The target is the SH2 domain of tyrosine-protein kinase STK from Hydra vulgaris.

Target sequence: WYFGDVKRAEAEKRLMVRGLPSGTFLIRKAETAVGNFSLSVRDGDSVKHYRVRKLDTGGYFITTRAPFNSLYELVQHYTKDADGLVCALTLPC

Starting minibinder sequence: SLRREALRMLREAVEEVVRRLQANPEAEPQVRIEFSRRLARYVMRRFKRRFPEEVRKYYLALLPEPVGRDVYRVNVLPERPDPDGEIPPLNQ

The two are predicted to dock like this:
Amino acid sequence: WYFGDVKRAEAEKRLMVRGLPSGTFLIRKAETAVGNFSLSVRDGDSVKHYRVRKLDTGGYFITTRAPFNSLYELVQHYTKDADGLVCALTLPC
Amino acid sequence: SLRREALRMLREAVEEVVRRLQANPEAEPQVRIEFSRRLARYVMRRFKRRFPEEVRKYYLALLPEPVGRDVYRVNVLPERPDPDGEIPPLNQ
Repeated sequence: WYFGDVKRAEAEKRLMVRGLPSGTFLIRKAETAVGNFSLSVRDGDSVKHYRVRKLDTGGYFITTRAPFNSLYELVQHYTKDADGLVCALTLPC
Repeated sequence: SLRREALRMLREAVEEVVRRLQANPEAEPQVRIEFSRRLARYVMRRFKRRFPEEVRKYYLALLPEPVGRDVYRVNVLPERPDPDGEIPPLNQ
């Protein structure tokens, strides 16, 4: 699910491929914030993008109430529970 | 009191983050303070009321991390609106 340097527009194109379910997702580098990432998630006929922030101490978070030690643990959490996202993560792109 | 001292420590951290943002508006400063669970909860509840201008102007937020049995690390950092159109999740 890690797509590195894929830009927002390309992420949307990949996630809007016909037949992909809601919750299909990828993680990409943020375009404007060095060291941060974006989580891109399909929700029906649209794509939502969430900023994934990095802590100086090595953790990651989308919301200040839910930090994680790794991107993998972040993905596992939001796969189990949408927890404020538009939908739970289902299928890596 | 312990509560007054906790607010003083929080103010110092807020001022440091603000100084870094004034020097470089694109910076991503993170300043940390350690509190007991009780004091962390206390400062978290009072943060927006005590620093309304800093929250409004610099988008400051607090991020608590448990780092010990009764020790929380409270991170002071900017949580800017996303220029790329990225949205934050709803709090729960």

All structures and binding effects here are predicted from computer-generated interfaces, not measured.

Would swapping the starting sequence for a design with Asp82→Ile and Asn91→Met improve our binder? Prediction: No, a large setback. The binder's Asp82 forms a salt bridge with target Arg51, while its Asn91 only grazes target Thr63 and Arg65. With both loop residues hydrophobic, the design has no reliable placement. Losing the charge pair is a plausible cause, but the mutations are not tested separately. The starting design remains the parent sequence.

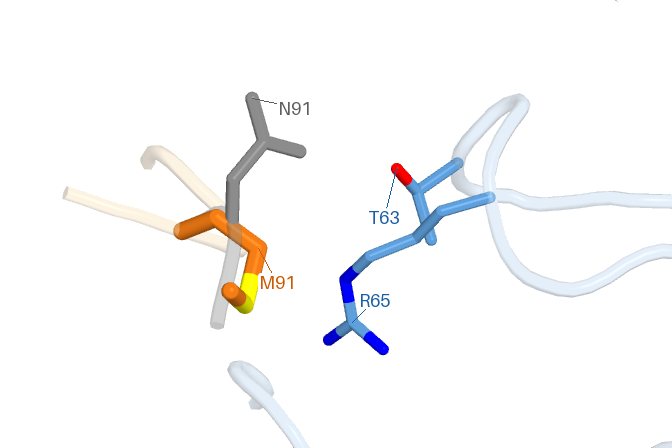
Asn91→Met is shown with the old side chain in gray, the new one in orange, and target Thr63 and Arg65 in blue. Dashes in these pictures mark polar contacts in a single prediction; some don't hold up in repeat predictions, and the text doesn't count them.

Does the Ala61→Gln design show enhanced affinity over the parent sequence? Prediction: No, greatly diminished. Ala61, on the binder's second strand, lightly touches target Thr64, and glutamine leaves the binding arrangement uncertain. There may be too little room for a longer side chain, and alanine stays.

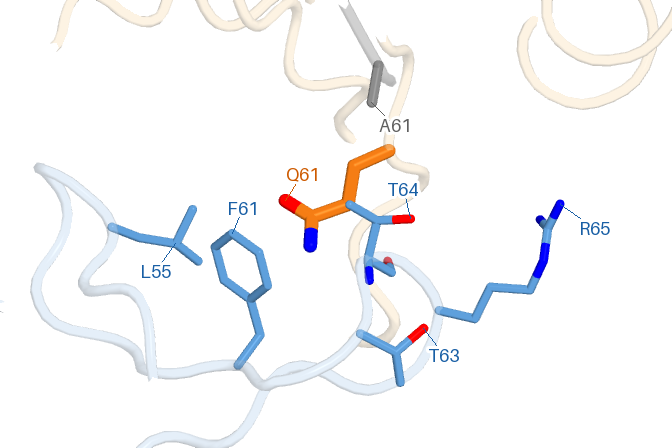
Ala61→Gln is overlaid on the parent's pose near target Leu55, Phe61 and Thr64.

Is the effect of Gly85→Phe on affinity positive, negative, or null? Prediction: Positive. The binder's loop glycine hardly reaches target Arg8 and His49, whereas phenylalanine rests against target His49, Tyr50 and Arg51. The ring probably helps by covering surface that glycine leaves open. Binder Glu86 and Pro88 also gain contact with target Lys48 and Gly84, respectively, although binder Asp82 eases away from Arg51. This design becomes the parent sequence.

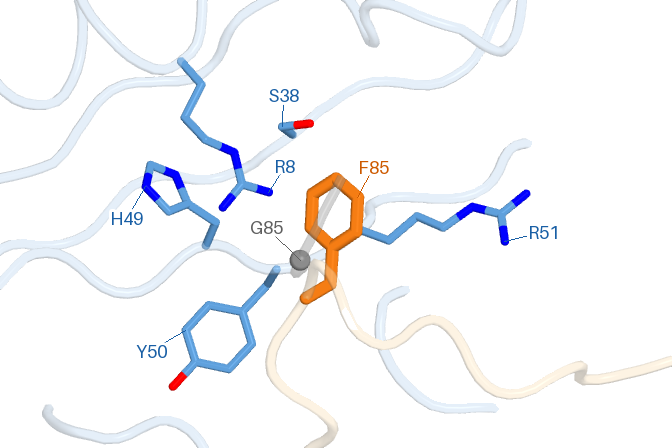
Gly85→Phe appears among target Arg8, His49, Tyr50 and Arg51.

Might the Leu90→Tyr design be expected to bind the target more poorly? Prediction: Yes, much poorer binding is expected. The binder's loop residue Leu90 only brushes target Arg65, yet with tyrosine no convincing complex emerges. So faint a contact does not explain the drop. Leucine is kept.

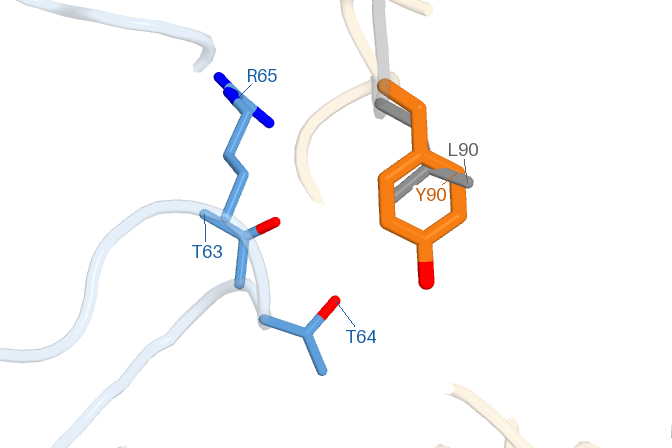
Leu90→Tyr is shown beside target Thr63, Thr64 and Arg65.

Is Arg73→Tyr bad news for binding? Prediction: Yes, binding suffers badly. Arg73, on the binder's third strand, lies against target Thr57, and the tyrosine design cannot be positioned with confidence. A rigid ring may be a poor substitute for a flexible, positively charged side chain here. The parent sequence is unchanged.

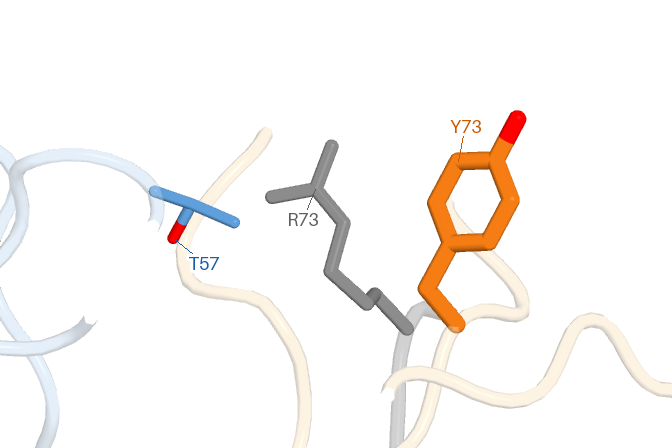
Arg73→Tyr is overlaid on the parent's pose next to target Thr57.

Would a design with Arg73→Leu and Glu86→Pro improve on the parent sequence? Prediction: No, a large setback. In the parent, binder Arg73 meets target Thr57, while binder Glu86 lies against target Lys48 and Tyr50 and makes a backbone-to-backbone hydrogen bond with His49. The new design has no dependable pose. Proline lacks an amide hydrogen and could disrupt that pairing, but either mutation may be responsible, and neither is kept.

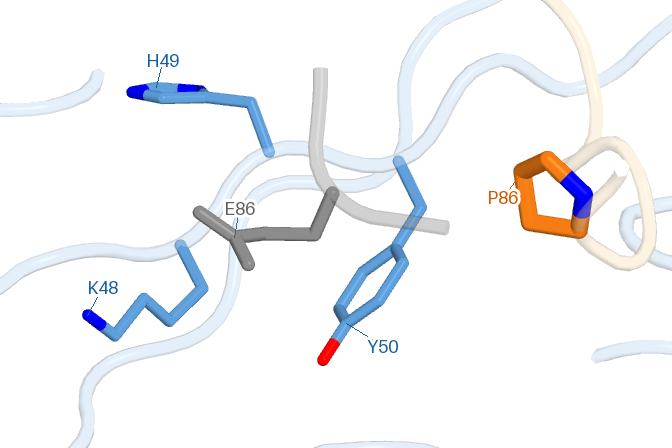
Glu86→Pro is overlaid on the parent's pose by target Lys48, His49 and Tyr50.

Does the Asn91→Asp design show enhanced affinity over the parent sequence? Prediction: No, diminished. Binder Asn91 skims target Arg65, while aspartate finds no lasting partner and the binder shifts. Its Glu79 gains hydrogen bonds to target Thr63 and Thr64, but its Glu65, Asp84 and Phe85 lose contacts with target Pro67, Arg8 and His49, respectively. The losses seem to outweigh the gains, and asparagine stays.

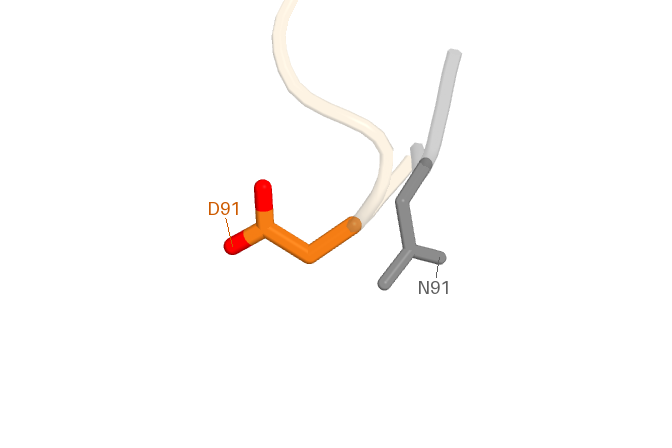
Asn91→Asp is shown with the old binder laid onto the new pose and no target residue near enough to draw.

Is the effect of Glu86→Tyr on affinity positive, negative, or null? Prediction: Strongly negative. Binder Glu86 runs along the target strand from Lys48 to Tyr50, and with tyrosine the modelled complex becomes unreliable. An acidic side chain may suit the neighbourhood of the positive Lys48 better than a bulky neutral ring. Glutamate is retained.

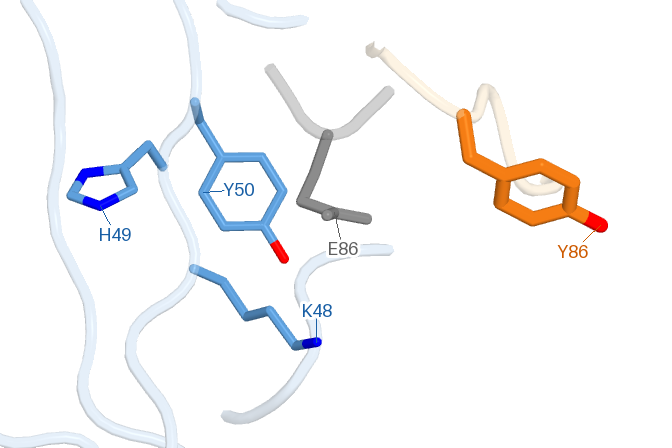
Glu86→Tyr is overlaid on the parent's pose beside target Lys48, His49 and Tyr50.

Might a design with Leu63→Ala and Glu65→Leu bind more poorly? Prediction: Yes, far poorer binding is expected. On the binder's second strand, Leu63 nestles among target Leu55, Phe61, Thr64 and Pro67, and Glu65 also touches Leu55 and Pro67. The double mutant finds no clear placement. Alanine probably underfills this largely hydrophobic patch, though the two effects cannot be separated. Both mutations are dropped.

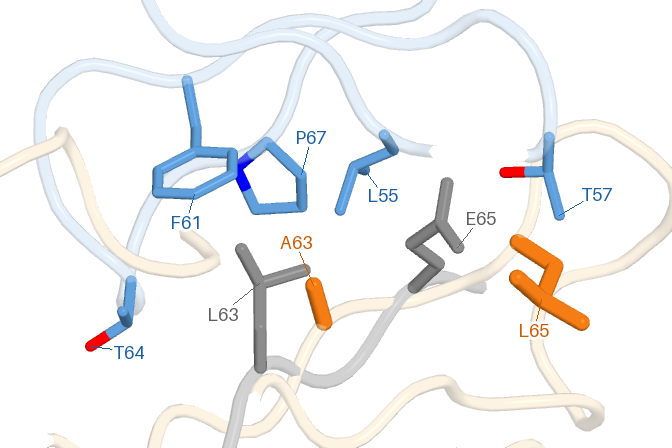
Leu63→Ala and Glu65→Leu are overlaid on the parent's pose near target Leu55, Phe61, Thr64 and Pro67.

Is Arg32→Tyr bad news for binding? Prediction: No, good news: binding rises. Arg32, on the binder's first strand, forms a salt bridge with target Asp56 and leans on Thr57. Tyrosine keeps only the Thr57 contact, so the contacts alone do not explain the gain. Perhaps the salt bridge is worth little, as is common where water competes for the charges. Tyr32 joins the parent sequence.

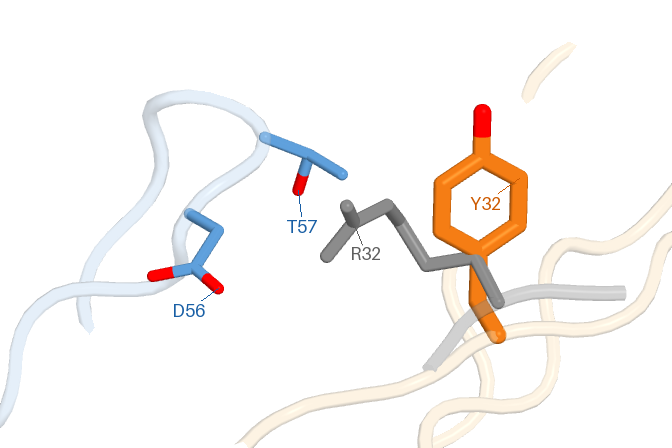
Arg32→Tyr is shown with target Asp56 and Thr57.

Would swapping the parent sequence for the Asn75→Ile design improve our binder? Prediction: No, a large setback. Asn75, on the binder's third strand, grazes target Leu55 and Thr57. Isoleucine presses against Leu55, but binder Glu65 loses its packing with target Leu55 and Pro67, and binder Pro88 leaves target Thr63. The new hydrophobic contact appears to come at the expense of others, and Asn75 stays.

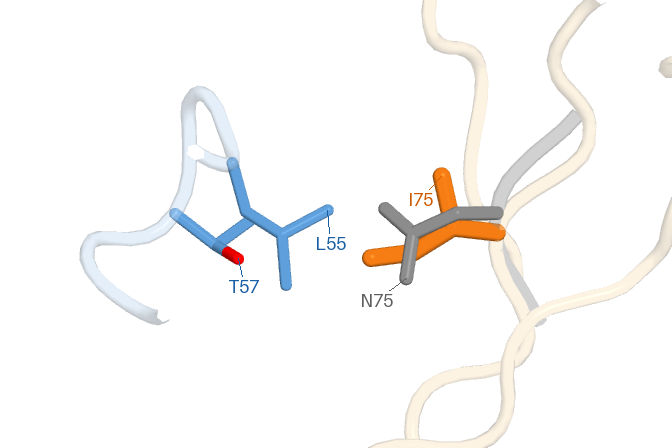
Asn75→Ile appears beside target Leu55 and Thr57.

Does the Asp84→Glu design show enhanced affinity over the parent sequence? Prediction: No, comparable. This binder loop residue hydrogen-bonds to target Arg8 through its backbone in both designs, which may be why side-chain length matters little. Glutamate comes close to the like charge of target Glu31 without an evident net cost. The parent keeps aspartate.

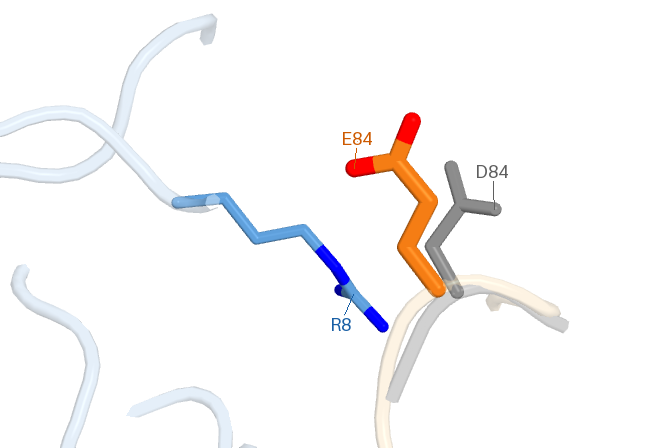
Asp84→Glu is shown next to target Arg8.

Is the effect of Gln30→Arg together with Arg73→Asn positive, negative, or null? Prediction: Strongly negative. The binder's loop residue Gln30 hydrogen-bonds to the backbone of target Lys54 and Asp56 and fits against Leu55 and Asp56, while binder Arg73 touches target Thr57. Replacing both leaves no trustworthy pose, possibly because the hold on this stretch of the target is lost. Neither mutation can be blamed alone, and neither is carried forward.

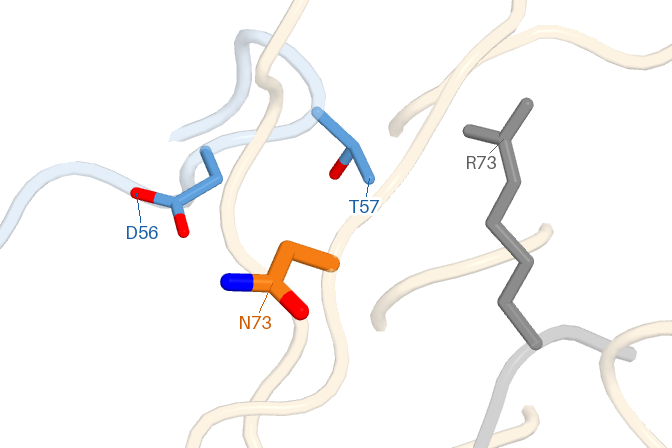
Arg73→Asn is overlaid on the parent's pose near target Asp56 and Thr57.

Might the Glu86→Asp design bind more poorly? Prediction: No; binding should be similar. Aspartate preserves the contacts with target Lys48 and Tyr50 and the backbone pairing with His49, adding a further hydrogen bond to that backbone. Binder Glu79 also meets target Thr64. Either acid seems to serve, and the parent sequence keeps Glu86.

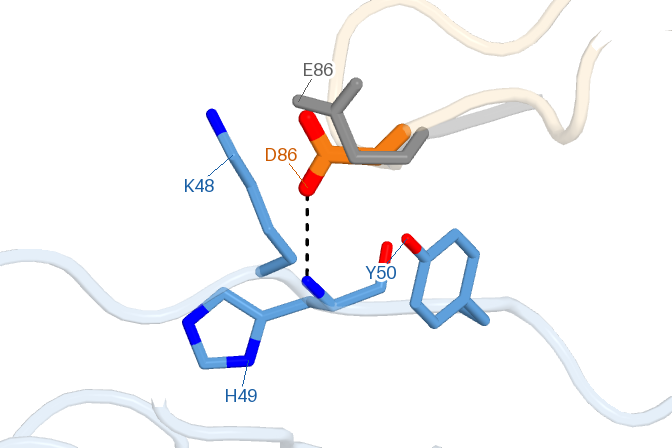
Glu86→Asp appears alongside target Lys48, His49 and Tyr50.

Is Asp82→Ala bad news for binding? Prediction: Yes, binding suffers severely. Both side chains make only glancing contact with target Arg51, though binder Pro88 loses its contact with target Thr63. That hardly accounts for so large a drop. Aspartate's charge may matter, since attraction to arginine does not require close packing. Asp82 stays.

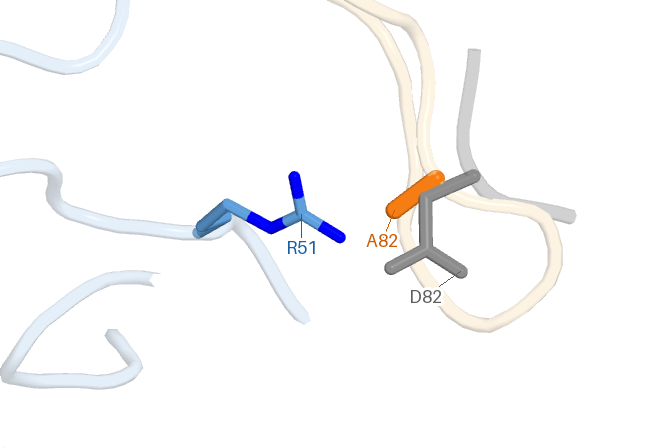
Asp82→Ala is shown near target Arg51.

Would a design with Glu65→Gln and Ile87→His improve on the parent sequence? Prediction: Yes, a large improvement. Binder Gln65 keeps glutamate's contact with target Leu55 and hydrogen bond to Thr57, gives up Pro67, and adds a hydrogen bond to the Gly58 backbone. In the binder's loop, Ile87 has no steady partner, whereas His87 hydrogen-bonds to the backbone of target Ile62 and rests on Thr63. Binder Glu79 also gains hydrogen bonds and packing with target Thr64. The added polar contacts probably help, though the credit cannot be divided. Both mutations enter the parent sequence.

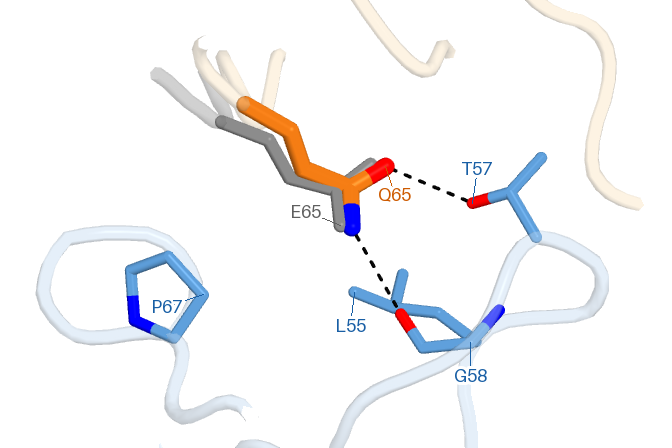
Glu65→Gln is shown among target Leu55, Thr57, Gly58 and Pro67.

Does the Asp82→Asn design show enhanced affinity over this parent sequence? Prediction: No, greatly diminished. Binder Asp82 now lies against target Arg51, but asparagine only skims His49, Tyr50 and Arg51. The binder shifts: its Glu28 gains a hydrogen bond to target Asn36, its Asp84 loses the bond to target Arg8, and its Phe85 leaves target His49 and Arg51. Because asparagine is similar in size but neutral, charge is the likely difference. Aspartate is retained.

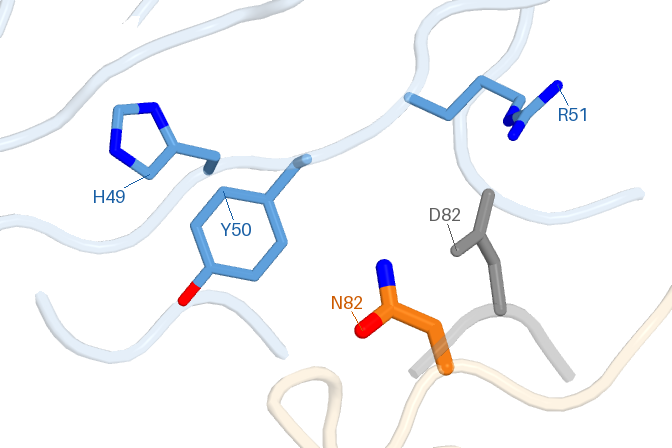
Asp82→Asn appears near target His49, Tyr50 and Arg51, with the old binder laid onto the new pose.

Is the effect of Leu63→Thr on affinity positive, negative, or null? Prediction: Strongly negative. Threonine keeps leucine's contacts with target Thr64 and Pro67 but no longer reaches Leu55 or Phe61. Binder His87 loses its bond to target Ile62, and both it and binder Pro88 leave target Thr63. A salt bridge gained between binder Asp82 and target Arg51 does not compensate. The patch seems to need a larger hydrophobic side chain, and Leu63 stays.

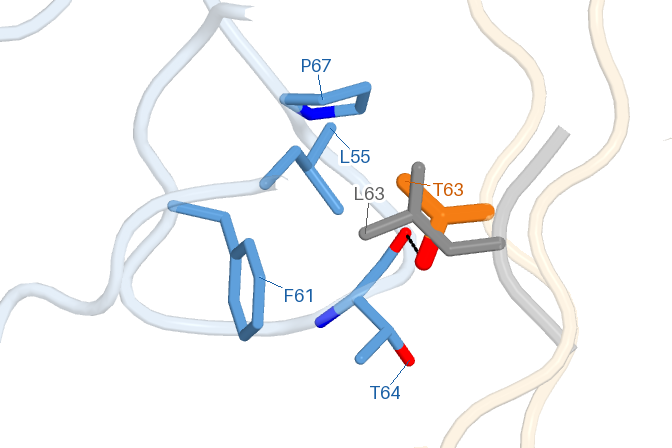
Leu63→Thr is shown with target Leu55, Phe61, Thr64 and Pro67.

Might a design with Glu26→Lys and Glu86→Tyr bind more poorly? Prediction: Yes, poorer binding is expected. Binder loop position 26 has no lasting target contact either way, and Tyr86 keeps glutamate's contacts with target Lys48, His49 and Tyr50. However, binder Asp82 loses its packing with target Arg51, and binder His87 parts from target Ile62 and Thr63. Removing negative charge may unsettle the fit, but either mutation could contribute. Neither is kept.

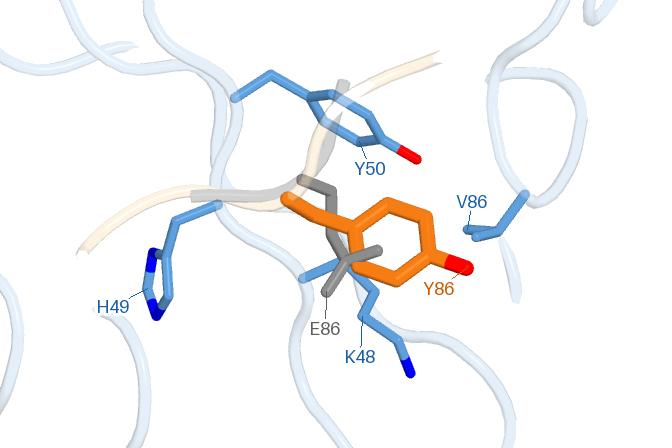
Glu86→Tyr appears with target Lys48, His49, Tyr50 and Val86.

The best design overall carries Arg32→Tyr, Glu65→Gln, Gly85→Phe and Ile87→His, and is predicted to bind far better than the start.

Final sequence: SLRREALRMLREAVEEVVRRLQANPEAEPQVYIEFSRRLARYVMRRFKRRFPEEVRKYYLALLPQPVGRDVYRVNVLPERPDPDFEHPPLNQ

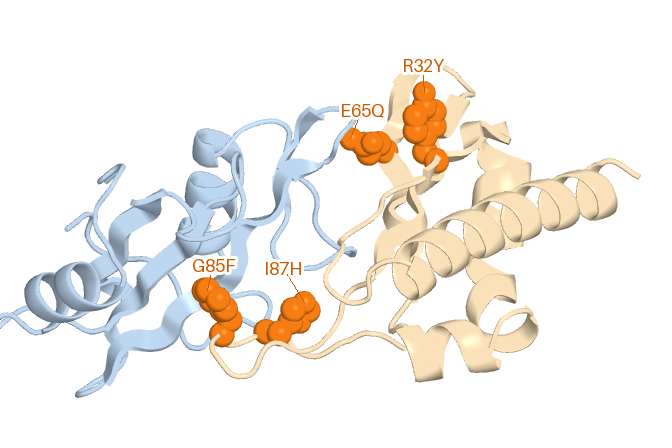
The whole final complex shows the target in pale blue and the binder in pale orange, with side chains that differ from the start as orange spheres.

Against this target, the predictions favor a binder that fills the target's Leu55 and Phe61 patch with hydrophobic side chains, here Leu63 and Leu77. Around the patch, they favor binder Gln30 and Gln65 for hydrogen bonds to the target backbone, Tyr32 and Arg73 against target Thr57, a small residue at binder position 61 and asparagine at 75.

In the binder's long loop, they favor a negative charge at 82 near target Arg51, an aromatic ring at 85 against target His49, Tyr50 and Arg51, and either acid at 86, its backbone paired with His49. Histidine at 87, tested only alongside Gln65, reaches target Ile62 and Thr63. The predictions disfavor shrinking binder Leu63, neutralizing Asp82, putting tyrosine at 73, 86 or 90 or aspartate at 91, and gaining a local contact at the expense of those elsewhere.